Scientist: How does a binder cover nonpolar side chains while accommodating the many acidic ones around them? That is the problem at this site on an HPt domain-containing protein from Aspergillus.

The target sequence is: MAMTKLEGKLPSGSLDFSVFEYIISLDDSDENDFGQDIVFGFFERAEETFNSIEESLEEKDFETISKYASCLREPSEAIGLIKVPDGLLKVERYSLGQNEDGTEAPDSDDLDLRLERVREACETVKKDCGDVEGPFREFYEELEDKKDD

The starting 90-residue minibinder is: SMDRSLRIAKIKTLEQLVVFIILVVHAFKIKVIKQRGEGPSDEEVREYFEDTIAQYDFTEEELEAIREAFEKLLARLRRQKRRVEAEAEQ

Predicted complex (target, then binder):
């Protein structure tokens, strides 16, 4: 029931459920705190990472932005997110003056254009993160309510 | 690689450090499952974990917490593996 409700509330294509189900399978029987700590630890780290990226954008420090995005991408994959790590890859590559596919962008020397592409990619991935966080909170709240019964 | 120094700089609490390391190890497991159709051995997971933490400049206190969390993760992985194997035998 809780998993079906989570699936119904998530944006289409935002989560690989087999990966996420594997995480919750690691919880002990009457507990959900291991998976919950992982999921919300990720969202805390994501918020801090996005704040750090914004600071680096003010300084036009594209190498640092690329590193922050890379550091968040693997954790996002580990909990089963799909759109978020895809968006983080865009941030990485746009920061390096590349197209989505890793080829050199035609205007890679235009730092104002690069800055704008990176900002747009960052705003998209922040939105994608926020779109999944709410449904995850409801999922774990429902699990906690059942535990109280 | 260039990722190492920034990952350390952005980990602000011991709790977040532990969660980050657990997620990195878990991402490795998922990647191996997708490539091979089966998960890595405990030895492969431990080797990846040791290689991963060696890339960071952790204090001894941080290392102690990280290693404790890793052993708890391994215990959970072993319980889950035994549960799956028991189901397959039925």
């Amino acid at each position: 029931m809780a998993m079906t409700k989570l699936e119904g509330k998530l944006p289409s294509g935002s989560l690989d459920f087999s990966v996420f189900e594997y995480i919750i399978s690691l919880d002990d029987s009457d507990e959900n705190d291991f998976g919950q700590d992982i999921v919300f630890g990720f969202f805390e780290r994501a918020e801090e990472t996005f704040n750090s990226i914004e600071e680096s954008l003010e300084e036009k420090d594209f190498e640092t932005i690329s590193k922050y995005a890379s550091c968040l991408r693997e954790p996002s994959e580990a909990i089963g997110l799909i759109k978020v790590p895809d968006g983080l890859l865009k941030v990485e590559r746009y920061s390096l003056g590349q197209n989505e596919d890793g080829t050199e962008a035609p205007d890679s020397d235009d730092l104002d254009l690069r800055l704008e592409r990176v900002r747009e990619a960052c705003e998209t991935v922040k939105k994608d993160c926020g779109d999944v966080e709410g449904p995850f909170r409801e999922f774990y709240e429902e699990l906690e309510d059942k535990k109280d019964d | 690689s260039m990722d190492r120094s920034l990952r350390i700089a952005k980990i602000k609490t011991l709790e977040q450090l532990v969660v980050f390391i657990i997620l990195v190890v878990h991402a490795f497991k998922i990647k191996v499952i997708k490539q091979r159709g089966e998960g890595p051995s405990d030895e492969e997971v431990r080797e990846y974990f040791e290689d991963t933490i060696a890339q960071y400049d952790f204090t001894e206190e941080e290392l102690e917490a990280i290693r404790e969390a890793f052993e708890k993760l391994l215990a959970r992985l072993r319980r889950q593996k035994r549960r799956v194997e028991a189901e397959a035998e039925q």

Colleague: The complexes are computed models and the binding outcomes are predictions drawn from them, so neither is measured.

Scientist: Would the binder bind better or worse after the replacement K29V, in helix 2?

Colleague: Far better, by prediction. Lysine hydrogen-bonds to target Y22 and rests against it; valine keeps only the packing. A compact nonpolar group may suit that ring, though contacts also shift elsewhere, with binder H26 gaining target F34 and I38. K29V is carried forward.

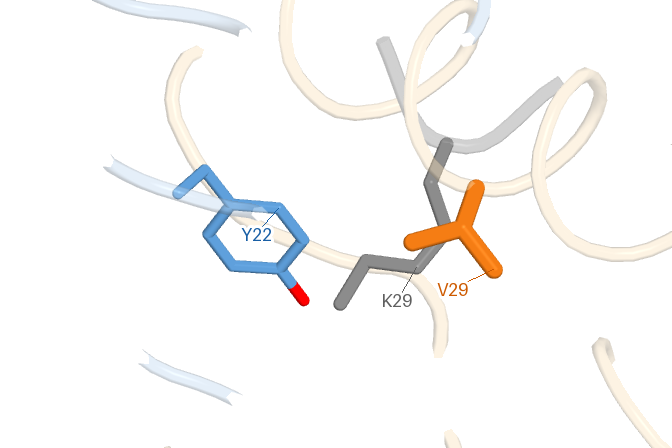
K29V beside target Y22, with the old side chain gray, the new one orange and the target blue. Dashes in these pictures mark polar contacts in a single prediction; a bond that most other predictions lack is treated as absent in the text.

Scientist: How does R76W, in helix 4, affect the favorability of binding?

Colleague: It is predicted to fall sharply. Arginine hydrogen-bonds to the target's L26 backbone, pairs with D27 and lies against F34. Tryptophan has no reliably modeled placement, but losing the positive charge beside an acidic loop is a plausible cost.

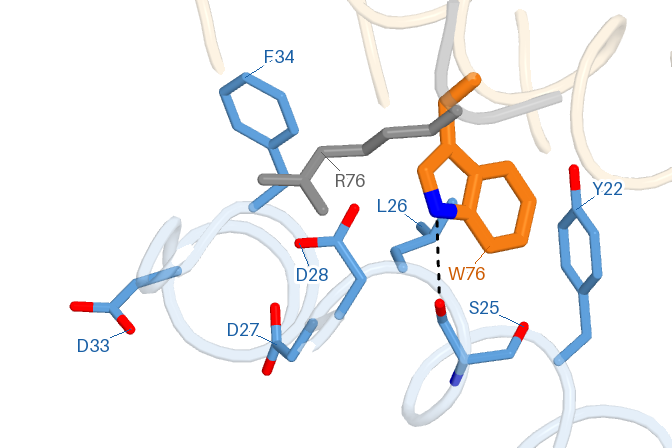
R76W with target L26, D27, D33 and F34.

Scientist: Is the R36N variant worth pursuing?

Colleague: Not for binding, which is predicted to be unchanged. Neither side chain at this helix 2 position makes lasting contact with the target, and R36 stays.

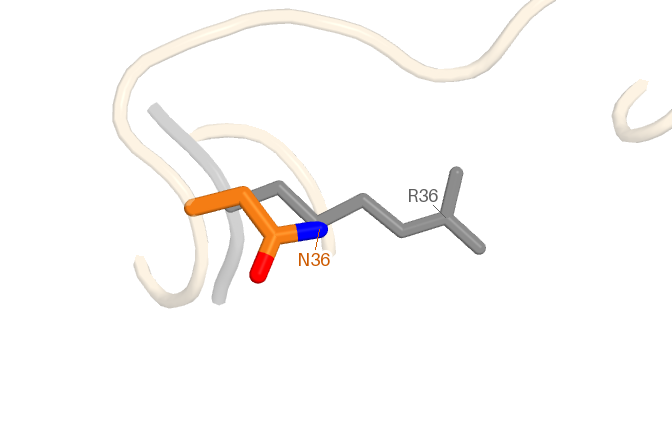
R36N, with no target residue near enough to draw.

Scientist: Does A27M, in helix 2, give stronger binding than the best design so far?

Colleague: No, modeled binding weakens. Alanine touches target E74, and methionine adds A78, but binder I30 loses A78, while binder H26 loses target F34 and binder K10 its hydrogen bond to target S52. Those losses may outweigh the gain.

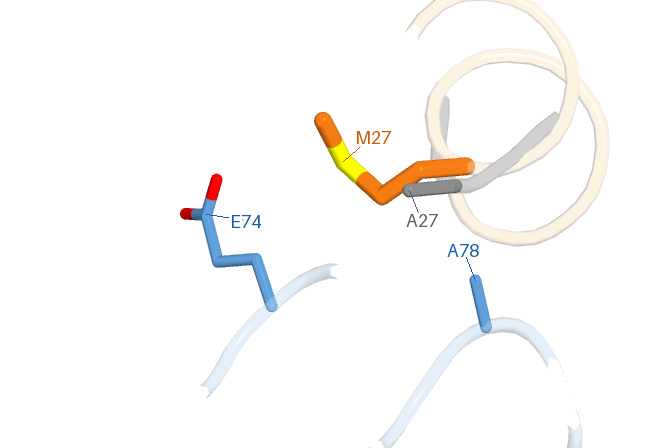
A27M with target E74 and A78.

Scientist: Suppose R76I is introduced. What happens to binding?

Colleague: It is expected to weaken greatly. Isoleucine packs against target L26 and F34 but supplies neither arginine's backbone hydrogen bond nor its salt bridge to D27. Nonpolar contact alone seems insufficient here.

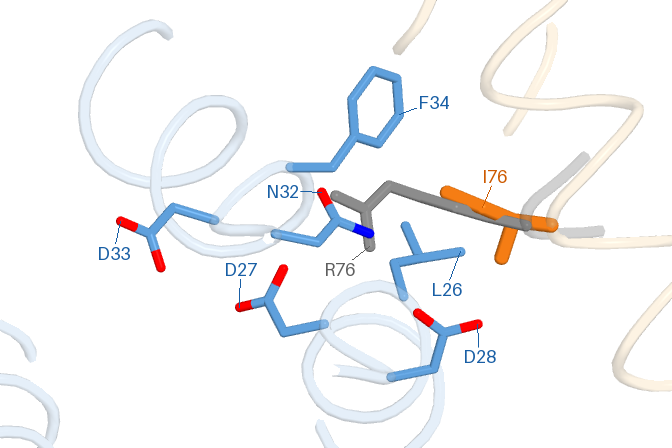
R76I with target L26, D27 and F34.

Scientist: I would value your opinion on R76N. How does it compare with the best design so far?

Colleague: It is predicted to bind far more poorly. Asparagine hydrogen-bonds to target S25 and the Y22 backbone and touches L26, but gives up arginine's links to D27, F34 and the L26 backbone. All three replacements suggest that reach and positive charge matter, so R76 stays.

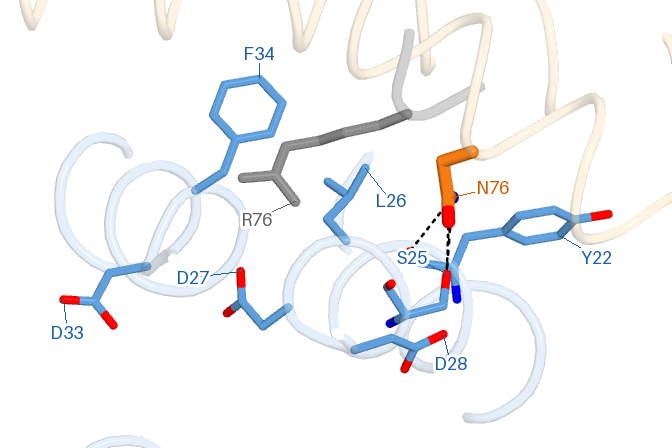
R76N with target Y22, S25, L26, D27 and F34.

Scientist: Would binding be better or worse after L23Y, in helix 2?

Colleague: Worse, the model suggests. Tyrosine keeps leucine's contacts with target I38, F42 and P75 and adds hydrogen bonds to the I38 and F42 backbones. However, binder H26 loses target F34, and binder K10 and Q16 lose polar contacts. The larger ring may unsettle the fit despite new bonds from helix 4.

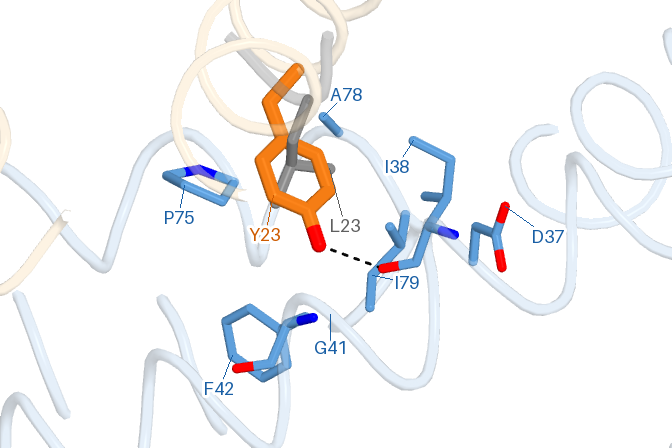
L23Y with target I38, F42 and P75.

Scientist: What does Q16E, also in helix 2, do to the favorability of binding?

Colleague: It is essentially unaffected in the prediction. Glutamine hydrogen-bonds to target E44, whereas glutamate rests against it, bringing like charges together. The contacts don't explain why that is tolerated. Q16 stays.

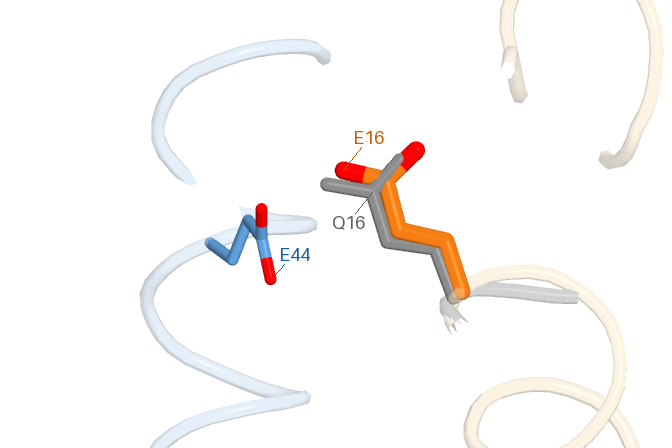
Q16E beside target E44.

Scientist: Is K10R, in helix 1, worth pursuing?

Colleague: Not for predicted binding, which is similar. Both cations hydrogen-bond to target S52 and form a salt bridge with E55, so they appear interchangeable. K10 stays.

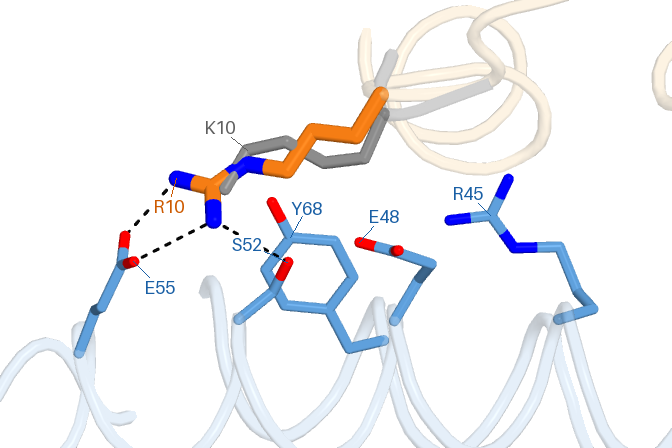
K10R with target S52 and E55.

Scientist: Does R4Y, in the loop before helix 1, bring stronger binding?

Colleague: Yes, stronger binding is predicted. Neither residue touches the target steadily, so direct contacts don't explain it, although binder F20 gains packing against target P75. R4Y joins K29V in the best design so far.

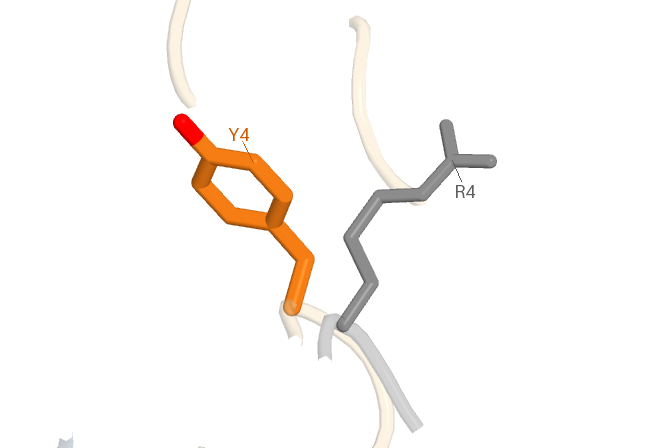
R4Y, with no target residue close enough to show.

Scientist: Suppose R7I goes into helix 1. What happens?

Colleague: Binding is expected to improve. Arginine touches target C71 and has a backbone hydrogen bond with R45; isoleucine instead packs against R45, C71 and L72. Binder Y4 now reaches target C71 and P75, although binder D3 loses its salt bridge to target K67. Broader nonpolar contact probably repays the lost polar bonds. R7I is kept.

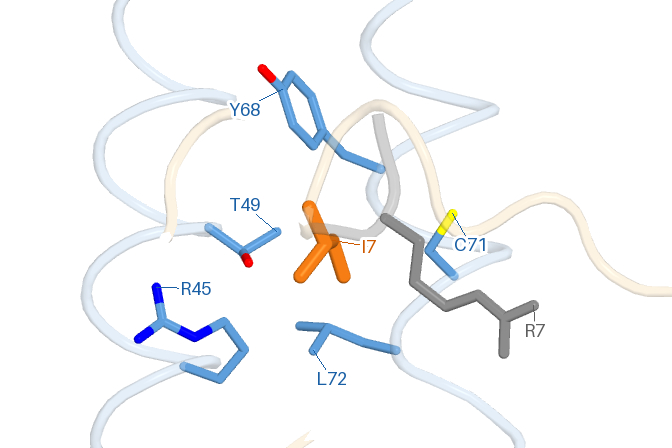
R7I with target R45, C71 and L72.

Scientist: Would the binder do better or worse with I30V, in helix 2?

Colleague: Neither; computed binding is similar. Valine keeps target V19 and A78 but loses Y22, suggesting that isoleucine's extra carbon contributes little. I30 stays.

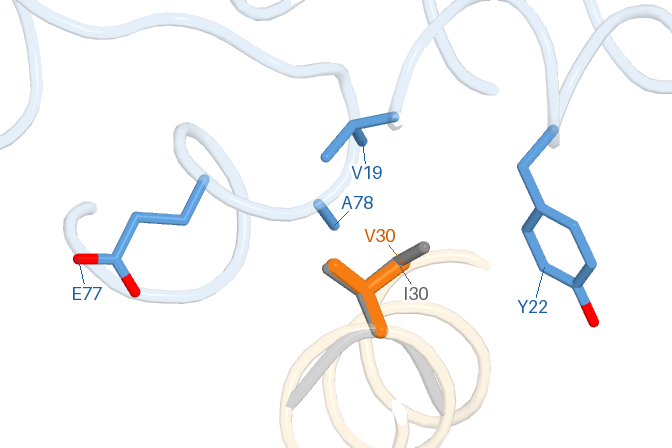
I30V with target V19, Y22 and A78.

Scientist: How is the favorability of binding affected by neighboring K31R?

Colleague: It is predicted to hold steady. Either side chain offers a positive charge for the salt bridge to target E74, and K31 remains.

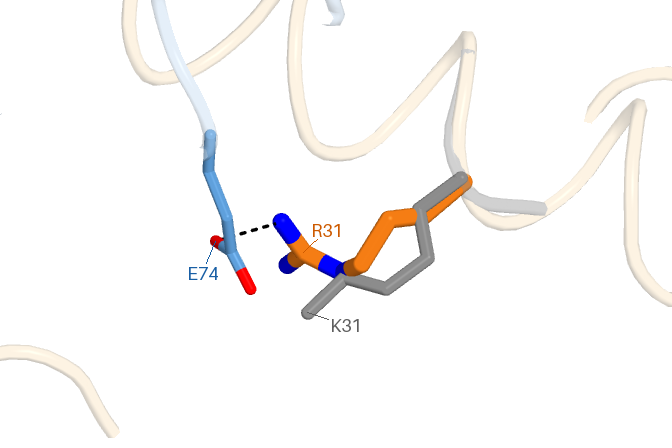
K31R beside target E74.

Scientist: Is the Y4F variant worth pursuing?

Colleague: Not for binding, which is modeled as about the same. Phenylalanine keeps target C71 and loses P75. The hydroxyl appears dispensable, but Y4 is retained.

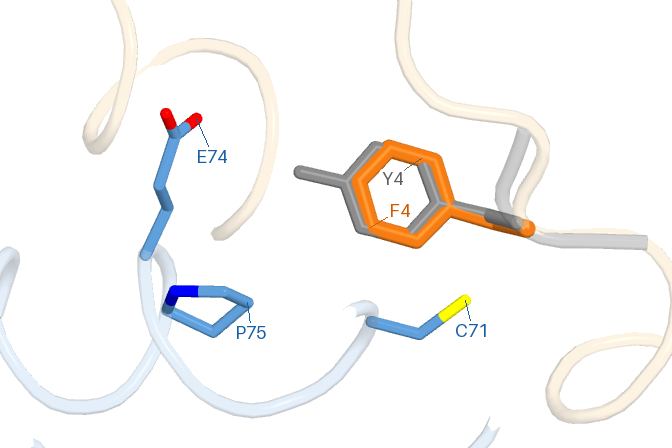
Y4F with target C71, E74 and P75.

Scientist: Does A27Y strengthen binding relative to the best design so far?

Colleague: No, predicted binding matches it. Tyrosine extends alanine's contact with target E74 to E77 and A78, while binder K31 loses its salt bridge. Gains and losses may cancel, so bulk alone doesn't explain methionine's result, though that comes from an earlier design. A27 stays.

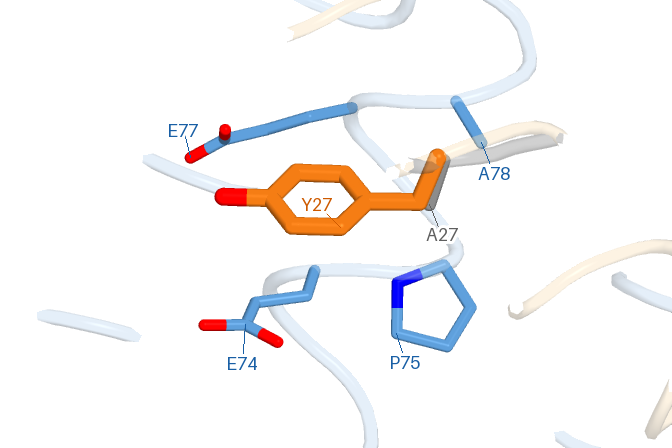
A27Y with target E74, E77 and A78.

Scientist: Suppose M2V is placed in the N-terminal loop. What follows?

Colleague: Little change in binding is expected. Methionine touches target S70 and C71, and valine only C71, so the S70 contact seems minor. M2 remains.

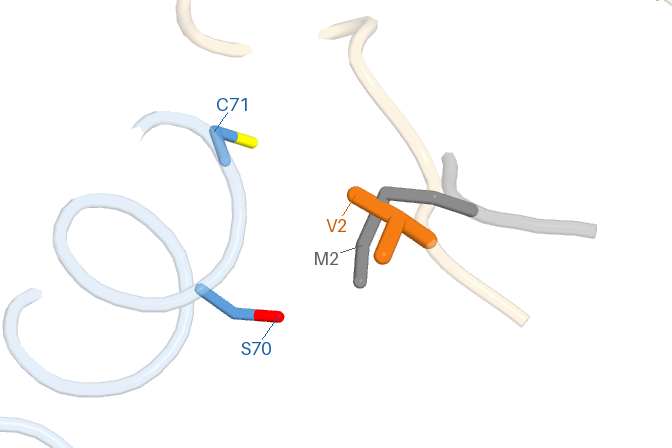
M2V with target S70 and C71.

Scientist: What is your opinion of L23Y now that the binder carries Y4 and I7?

Colleague: It is again predicted to bind more poorly. Leucine here touches target F42 and P75; tyrosine adds I38, I79 and a hydrogen bond to the P75 backbone. Yet binder Y4 loses target P75, and binder H26 loses target I23 and I38. In both settings tyrosine seems to gain contacts at other residues' expense, so L23 stays.

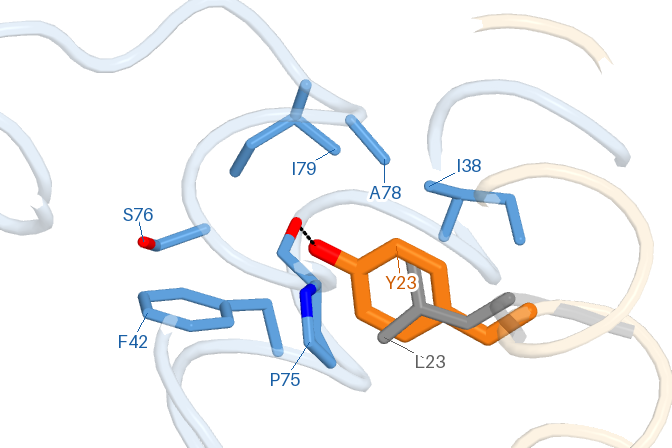
L23Y with target I38, F42, P75 and I79.

Scientist: Which design is best overall?

Colleague: The one carrying K29V, R4Y and R7I, which is predicted to bind far better than the start and has a confidently modeled interface.

Its sequence is: SMDYSLIIAKIKTLEQLVVFIILVVHAFVIKVIKQRGEGPSDEEVREYFEDTIAQYDFTEEELEAIREAFEKLLARLRRQKRRVEAEAEQ

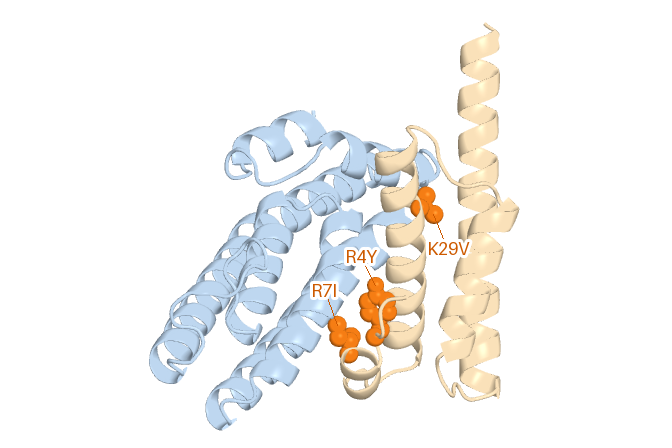
The final complex, with the target pale blue, the binder pale orange and the side chains changed by R4Y, R7I and K29V as orange spheres.

Scientist: What does this target want from a binder?

Colleague: The predictions favor nonpolar packing with a well-placed positive charge beside it. In helix 4, that means arginine at binder position 76, reaching target D27, D33, F34 and the L26 backbone. In helix 2, they favor valine at 29 against target Y22 and leucine at 23 against target F42 and P75. Binder H26 spans target Y22, I23, F34, I38 and A78; several weaker variants disturb it, though none tests it directly. Near the N-terminus, they favor isoleucine at 7 and an aromatic ring at 4, both against target C71.

Conservative replacements at binder positions 10, 30 and 31 make little predicted difference. The things to avoid are losing R76, tyrosine at 23 and methionine at 27. An added contact is best judged alongside those it displaces.